# Fitting an antibody to a putative Se/S carrier protein-like domain

The surface this antibody Fv covers comprises a helix, the loop after it and an adjoining strand, with acidic side chains around a hydrophobic patch. It belongs to a putative Se/S carrier protein-like domain-containing protein from a Fermentibacteria bacterium.

Target: MADHLYMIFKSMTHVLSAERTARKSGIFCRMVPIPREISTDCGMCISVKTQDGPAFLDAVKEKGLEPERVEEHEGSGPKSRCYYS

Starting binder: VH: DVQLQESGPSLVKPSQTLSLTCSVTGDSITSKHWSWIRKFPGNRLEYMGYVSDDGGALYNPSLKSRISITRDTSKNQYYLDLNSVTTEDTATYYCANRVLDYWGQGTLVTVSA VL: DIVLTQSPATLSVTPGNSVSLSCRASQSVTLLLHWYQQKSHESPRLLIKYALFLQSGIPSRFRGRGRGTRFRLSINSVETEDFGMYFCQQSLSKLYTFGGGTKLEIK

The predicted pose of the binder on its target:
Amino acid sequence: MADHLYMIFKSMTHVLSAERTARKSGIFCRMVPIPREISTDCGMCISVKTQDGPAFLDAVKEKGLEPERVEEHEGSGPKSRCYYS
Amino acid sequence: DVQLQESGPSLVKPSQTLSLTCSVTGDSITSKHWSWIRKFPGNRLEYMGYVSDDGGALYNPSLKSRISITRDTSKNQYYLDLNSVTTEDTATYYCANRVLDYWGQGTLVTVSA
Amino acid sequence: DIVLTQSPATLSVTPGNSVSLSCRASQSVTLLLHWYQQKSHESPRLLIKYALFLQSGIPSRFRGRGRGTRFRLSINSVETEDFGMYFCQQSLSKLYTFGGGTKLEIK
Repeated sequence: MADHLYMIFKSMTHVLSAERTARKSGIFCRMVPIPREISTDCGMCISVKTQDGPAFLDAVKEKGLEPERVEEHEGSGPKSRCYYS
Repeated sequence: DVQLQESGPSLVKPSQTLSLTCSVTGDSITSKHWSWIRKFPGNRLEYMGYVSDDGGALYNPSLKSRISITRDTSKNQYYLDLNSVTTEDTATYYCANRVLDYWGQGTLVTVSA
Repeated sequence: DIVLTQSPATLSVTPGNSVSLSCRASQSVTLLLHWYQQKSHESPRLLIKYALFLQSGIPSRFRGRGRGTRFRLSINSVETEDFGMYFCQQSLSKLYTFGGGTKLEIK
């Protein structure tokens, strides 16, 4: 089983709301760039340790926040920053 | 400790409105989203919809013109109203939270002349 | 609608043997797939959430695996209290759907 779960939401607004909801529930998570293995889009998602995944997902779902994808991935933190210029 | 309990009639005549109540204890109804699910004879489960923590609702499109899910925050209850029932609406009806880890006991509603 | 197809419809097993139940989704649901047990005259009980995670209070003989479109529920060394219906459910859509169920019965 992978070390981390990546939670992909449809918009940055949803990502920010999900992170805030998780922190209010005492669940540690990180906002990270979406890994290239998952998407070529230059965007952000939420990374949580695998053992905290169910608690995170339950907390956001109880507030009506629905991730569009939940993926397993080996956590290494942000690999690169996306630039639009 | 969250508990849910369905109440309402066990027999409803065709063309009438099926009305059920879910009483919630151990949690405030305004803190979560709350669901109605039904199980037909033959073990088919159907998600009917939910009422959200702010009072809005989402309905199964197959039921959209017939279903209403509402709540009364002062009584800590939420409700299912299903209009114009037929014998095809005979089922066991469950209330549950949105995550579906807390369920009521279920109530069998038979639609029969 | 996301259609979940469970197989087999009925699975007969002698207590002590192990079984595996299948759920196939008509499109990828990633890990947003859950398993329930329902015994006669009882409400559904959540066994496995998010495909892989055992719900608190559920015996460790239950195991979920899979992702995307193909999922399995395993029961190692079936006990007499395990007989009943098993359903999968997806939560990718706000409109949840359930599989048609697998009946686990004594051989």

All structures and binding outcomes here are computational estimates, and none has been measured. H: and L: mark the binder's heavy and light chains, each numbered sequentially. Target residues have no prefix.

## H:D101S, L:L52R and L:Q55D

Q: Are these mutations likely to strengthen the starting design's binding?

A: Yes, a large gain is predicted, and all three are kept. In CDR-H3, H:Ser101 removes a negative charge near Asp58. In CDR-L2, L:Arg52 trades packing against Met1 for a salt bridge to Glu72, while position L:55 makes no lasting contact either way. Elsewhere, H:His33 gains hydrogen bonds to Glu62, and H:Asp53 pairs with Lys63. Better charge matching plausibly helps, though no mutation can be credited alone.

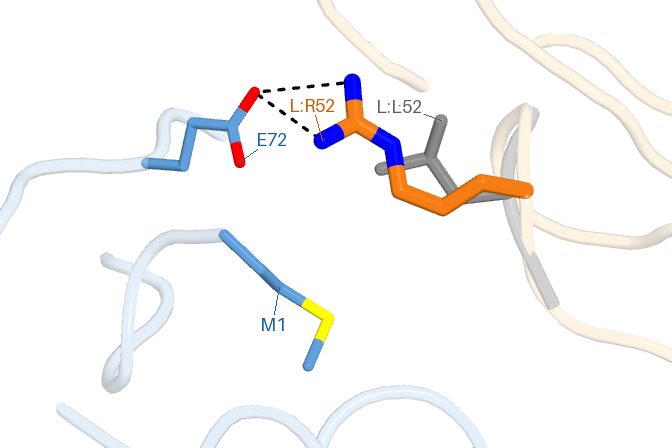
L:L52R beside Met1 and Glu72, with the old side chain gray, the new one orange and target residues blue. Dashes in these pictures mark polar contacts in a single prediction; only those that persist from model to model count as bonds in the text.

## H:K32P, H:R98T and L:Y50D

Q: How does this variant compare with the best design so far?

A: Predicted binding is greatly impaired, with no reliable placement on the target. Previously, H:Lys32 touched Glu62, H:Arg98 paired with Glu66 and L:Tyr50 hydrogen-bonded to Asp58. Removing two positive charges and adding a negative one probably suits this acidic surface poorly.

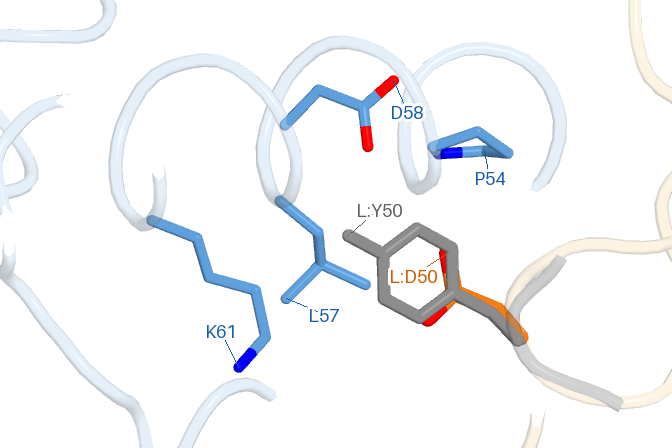
L:Y50D overlaid on the earlier pose, with Pro54, Leu57, Asp58 and Lys61.

## H:H33Y

Q: Does this CDR-H1 mutation reduce affinity?

A: No, it raises predicted affinity and is carried forward. Tyrosine retains histidine's backbone-to-backbone bond with Glu62 and its packing against Lys63 and Gly64. Another bond to the Glu62 backbone disappears, but H:Val99 gains a backbone hydrogen bond to that residue, suggesting better seating at the helix end.

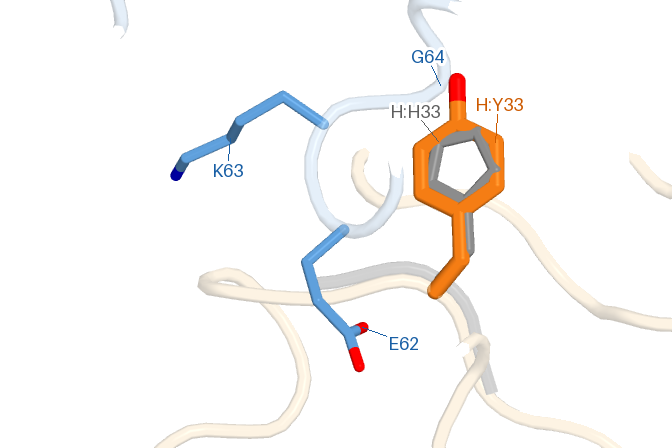
H:H33Y with Glu62, Lys63 and Gly64.

## H:Y33Q and L:S91Y

Q: Is this pair likely to tighten binding?

A: No, it is predicted to weaken it sharply. H:Gln33 only grazes the helix end that tyrosine held. L:Tyr91 in CDR-L3 adds packing against Lys61, but H:Arg98 and H:Val99 lose their backbone bonds to Glu62. Either mutation could be responsible.

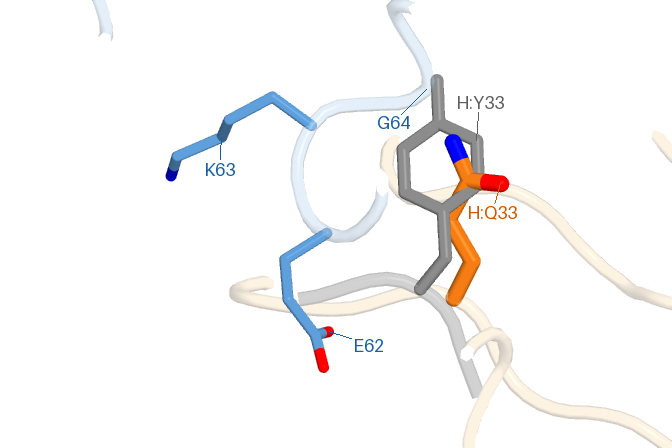
H:Y33Q with Glu62, Lys63 and Gly64.

## H:I29V

Q: What does shortening this CDR-H1 side chain do?

A: Computed binding is essentially unchanged, and the mutation is not kept. Neither isoleucine nor valine touches the target consistently.

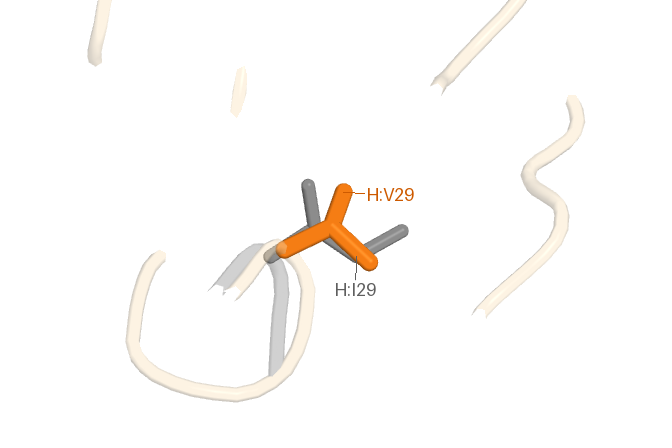
H:I29V, with no target residue near enough to draw.

## H:Y33T

Q: Does threonine here lower affinity?

A: No, predicted affinity stays about level, and tyrosine remains. Threonine exchanges packing against Lys63 and Gly64 for packing and extra hydrogen bonding with Glu62. H:Asp53 gains contact with Lys63 as H:Ser31 loses its bond there, so the changes may cancel.

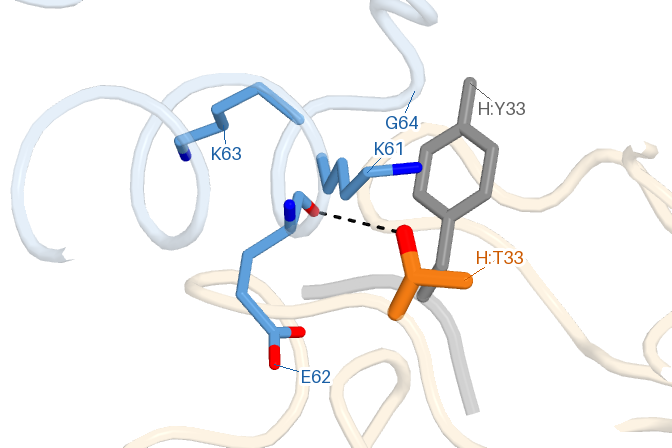
H:Y33T with Lys61, Glu62, Lys63 and Gly64.

## H:S31L

Q: Is this CDR-H1 mutation likely to strengthen binding?

A: No, weaker binding is expected. The backbone bond to Lys63 survives, but Glu62 loses its packing with H:Lys32 and its backbone bonds from H:Arg98 and H:Val99. The bulkier leucine may shift the neighbouring loops.

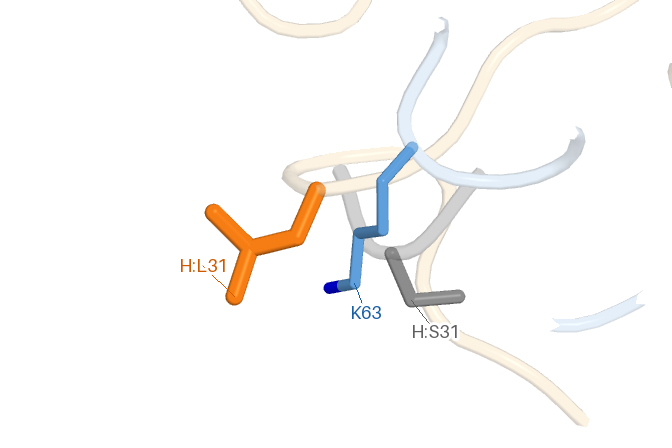
H:S31L beside Lys63.

## H:Y33D, H:R98K and L:T30L

Q: How does binding fare with this combination?

A: It is severely impaired in the prediction, and no dependable pose emerges. Aspartate brings negative charge toward Glu62, lysine shortens the side chain that reached Glu66, and leucine lacks the hydroxyl with which L:Thr30 could bond to the Val70 backbone. Any of these might contribute.

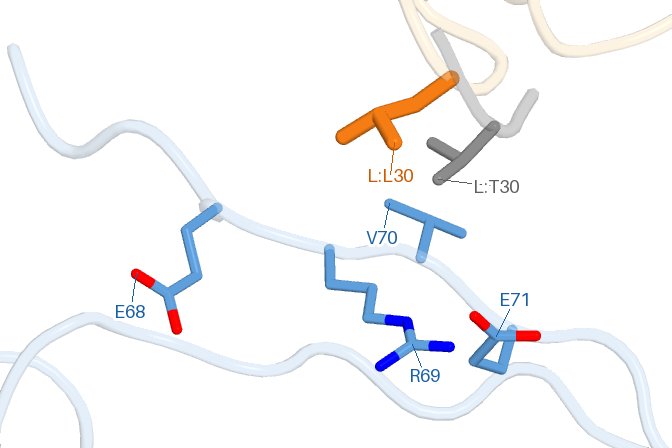
L:T30L with Glu68, Arg69, Val70 and Glu71.

## H:R98L and L:R52K

Q: Does replacing these arginines reduce affinity?

A: Yes, modelled affinity falls steeply. L:Lys52 preserves the Glu72 salt bridge, though not the contact with Met1. H:Leu98 loses both the Glu66 salt bridge and the backbone bond to Glu62. That makes the heavy-chain mutation the likelier cause, although it is not tested alone.

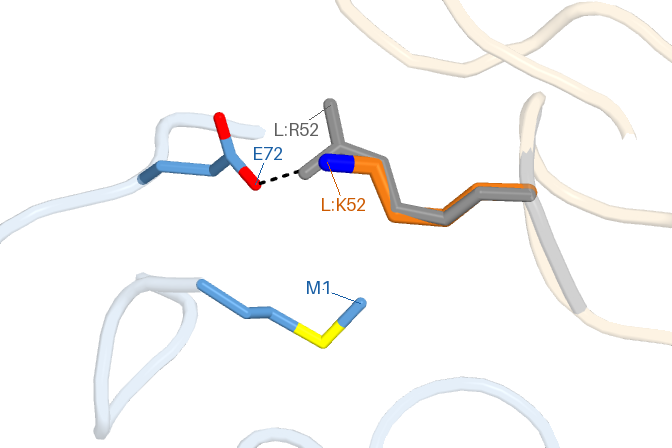
L:R52K with Met1 and Glu72.

## L:Y50F

Q: Is removing this CDR-L2 hydroxyl likely to help binding?

A: No, predicted binding is far weaker. Phenylalanine still rests on Pro54 and Leu57 and also touches Lys61, but cannot hydrogen-bond to Asp58. The backbone bonds from H:Arg98 and H:Val99 to Glu62 vanish too, so the hydroxyl may help position an aromatic ring here.

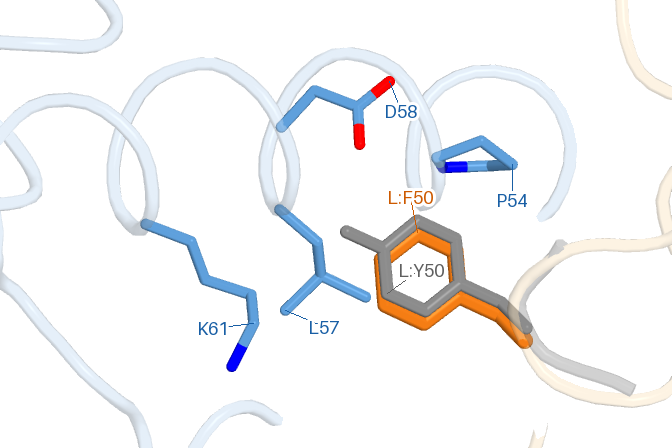
L:Y50F with Pro54, Leu57, Asp58 and Lys61.

## L:T30W and L:Y50M

Q: What is the binding outcome of this pair?

A: Predicted binding improves, making this the best design so far. In CDR-L1, L:Trp30 gives up threonine's bond to the Val70 backbone but extends its packing along Arg69 and Val70 to Glu71. L:Met50 loses the Asp58 bond and lies against Gly53, Pro54 and Leu57. L:Leu32 now reaches Leu57, and L:Tyr96 reaches Lys61. Flexible methionine may fit where phenylalanine does not, or tryptophan may offset a loss.

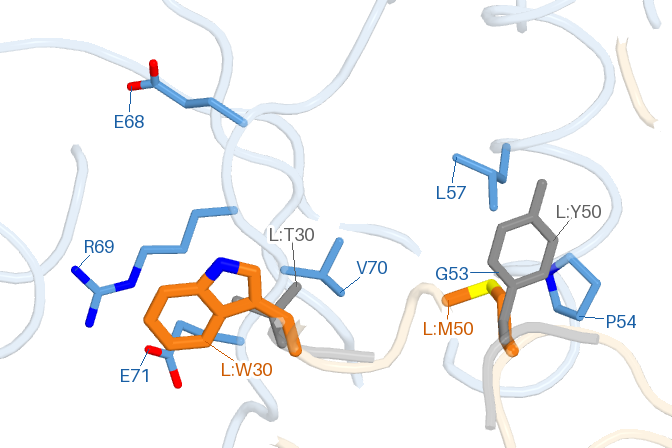
L:Y50M and L:T30W with Gly53, Pro54, Leu57 and Glu68 through Glu71.

## H:N97Y and L:W30Y

Q: Do these tyrosines reduce affinity?

A: Yes, computed affinity drops. H:Tyr97 in CDR-H3 merely brushes Glu62, where asparagine made a hydrogen bond, and the smaller ring of L:Tyr30 no longer reaches Glu71. Both losses could matter.

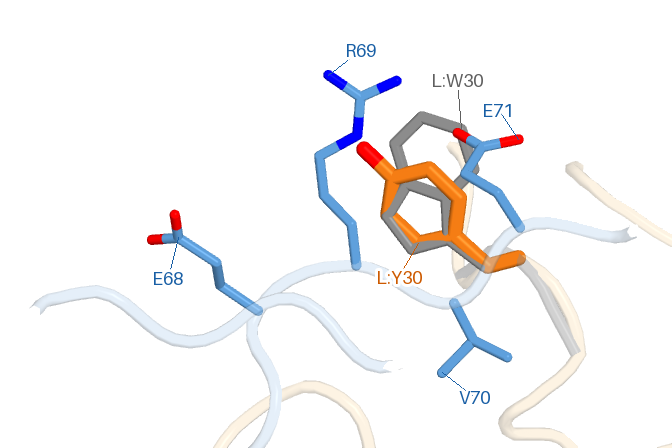
L:W30Y with Glu68, Arg69, Val70 and Glu71.

## H:Y33F

Q: Is phenylalanine here likely to strengthen binding?

A: No, the prediction is roughly neutral, so tyrosine stays. The backbone bond to Glu62 and the packing from Glu62 to Gly64 persist, suggesting that this hydroxyl contributes little.

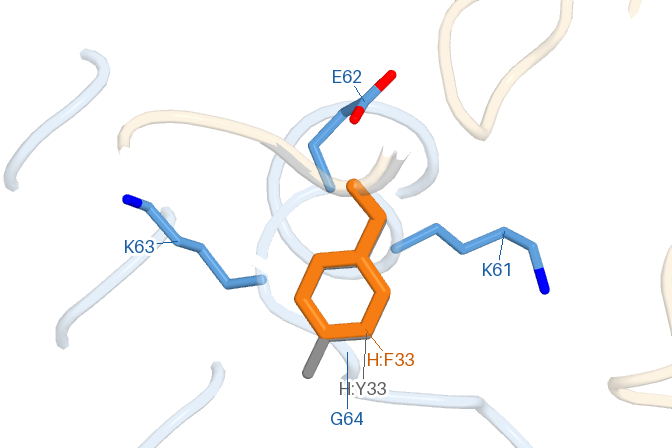
H:Y33F with Lys61, Glu62, Lys63 and Gly64.

## L:L92K and L:Y96D

Q: How do these charges in CDR-L3 affect binding?

A: Modelled binding is impaired. L:Asp96 replaces tyrosine's packing against Lys61 with a salt bridge, but L:Lys92 largely gives up leucine's contact with Glu68. H:Tyr33 and H:Arg98 also lose backbone bonds to Glu62. The new charge pair apparently cannot cover these losses.

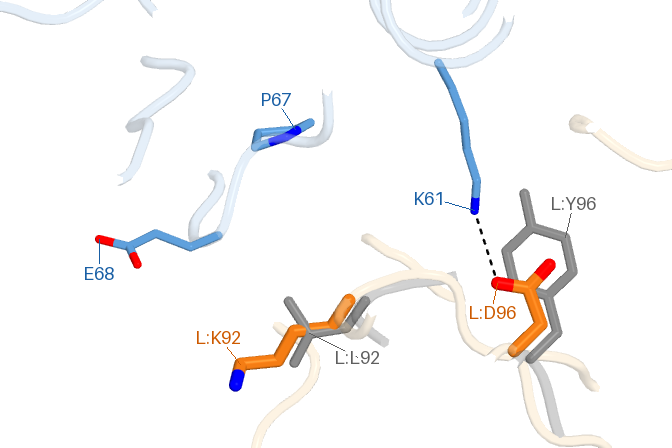
L:L92K and L:Y96D with Lys61, Pro67 and Glu68.

## H:Y33L

Q: Does exchanging this ring for leucine cost affinity?

A: No, expected affinity is much the same, and tyrosine is retained. Leucine keeps the backbone bond and packing with Glu62 while releasing Lys63 and Gly64, so a ring seems dispensable.

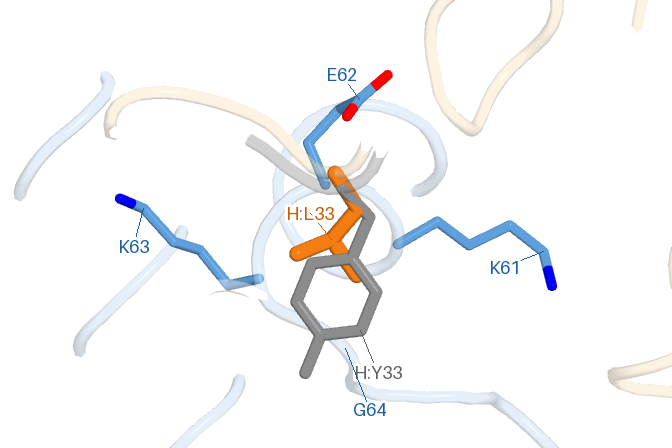
H:Y33L with Lys61, Glu62, Lys63 and Gly64.

## H:V99W

Q: Is a larger residue at this CDR-H3 position likely to strengthen binding?

A: No, predicted binding is much weaker, and the binder's placement becomes uncertain. Valine sits against Asp58 and Glu62, with a backbone bond to the latter. Tryptophan is probably too large for that space.

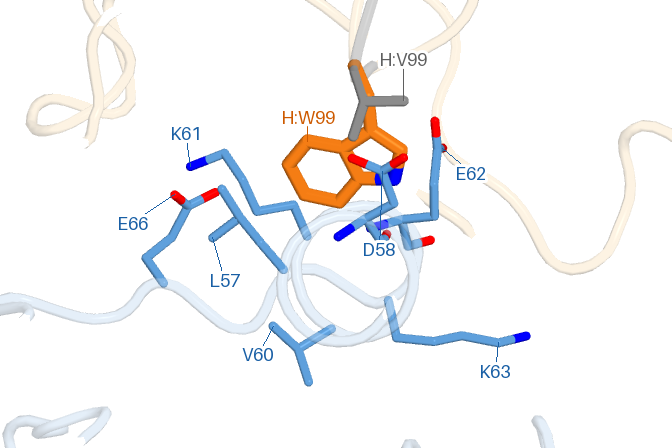
H:V99W overlaid on the earlier pose, with nearby residues including Asp58, Lys61 and Glu62.

## H:Y33R, H:V99K and L:Y96V

Q: What becomes of binding in this variant?

A: It is predicted to suffer greatly, with no trustworthy complex to inspect. The original residues pack along Asp58 and Lys61 through Gly64. Long positive side chains might crowd this region or repel Lys61 and Lys63, while L:Val96 may be too short to reach Lys61.

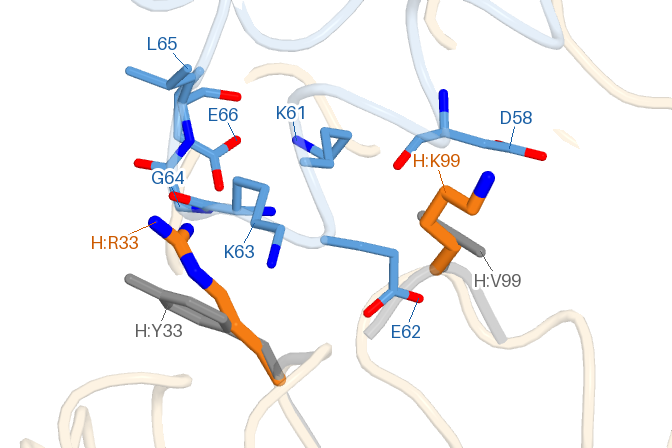
H:V99K and H:Y33R overlaid on the earlier pose, with Asp58 and Lys61 through Glu66.

## H:R98S, L:W30R and L:K49N

Q: Do these mutations reduce affinity?

A: Yes, computed affinity falls heavily, and the pose is unresolved. The variant removes the side chains that form salt bridges with Glu66 (H:Arg98) and Asp58 (framework residue L:Lys49), along with the tryptophan covering the strand. Their individual effects cannot be separated.

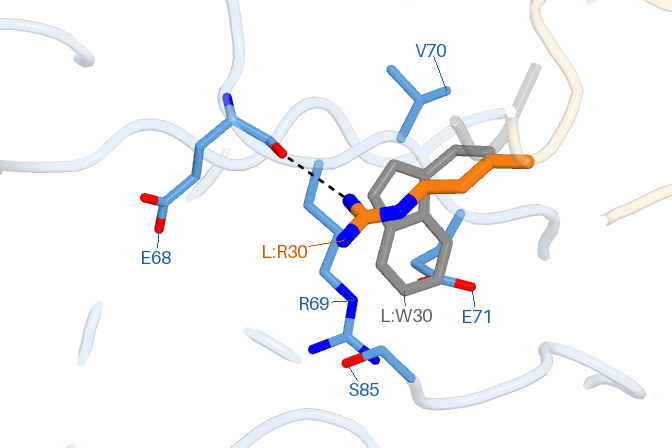
L:W30R with Glu68 through Glu71 and Ser85.

## What the target wants from a binder

The best design overall carries H:H33Y, H:D101S, L:T30W, L:Y50M, L:L52R and L:Q55D. It has a confidently modelled interface and is predicted to bind far better than the starting design.

Final binder: VH: DVQLQESGPSLVKPSQTLSLTCSVTGDSITSKYWSWIRKFPGNRLEYMGYVSDDGGALYNPSLKSRISITRDTSKNQYYLDLNSVTTEDTATYYCANRVLSYWGQGTLVTVSA VL: DIVLTQSPATLSVTPGNSVSLSCRASQSVWLLLHWYQQKSHESPRLLIKMARFLDSGIPSRFRGRGRGTRFRLSINSVETEDFGMYFCQQSLSKLYTFGGGTKLEIK

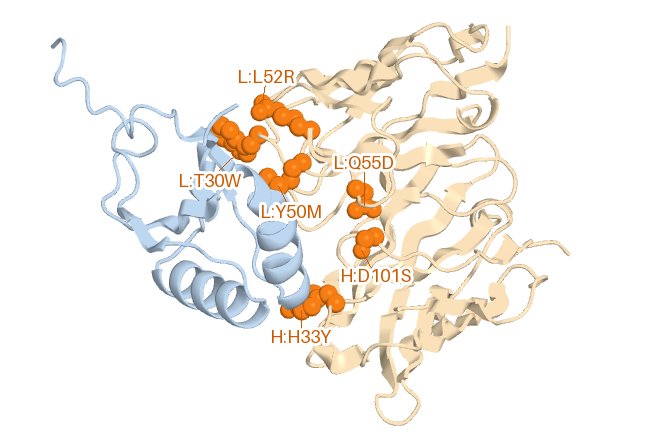
The final complex, with the target pale blue, the binder pale orange and side chains that differ from the start as orange spheres.

The predictions favor positive partners for the target's acidic residues: L:Lys49 for Asp58, H:Arg98 for Glu66, and L:Arg52 and L:Arg67 for Glu72. They also favor hydrogen bonding around Glu62, from H:Asn97 and through backbone bonds involving H:Tyr33, H:Arg98 and H:Val99. Part of that network is repeatedly missing in variants predicted to bind less well.

Nearby, compact H:Ser31 and H:Val99 are preferred to the bulkier replacements tried. Position H:33 is more tolerant, with tyrosine, phenylalanine, leucine and threonine faring alike. Over the patch formed by Pro54, Leu57 and Val70, the predictions favor broad hydrophobic contact, supplied by L:Trp30 and L:Met50 together, alongside L:Leu31, L:Leu32 and L:Phe53.

They argue against phenylalanine in place of L:Tyr50. Less certainly, because those mutations come in combinations, they also argue against acidic side chains beside Asp58 or Glu62 and against replacing H:Arg98.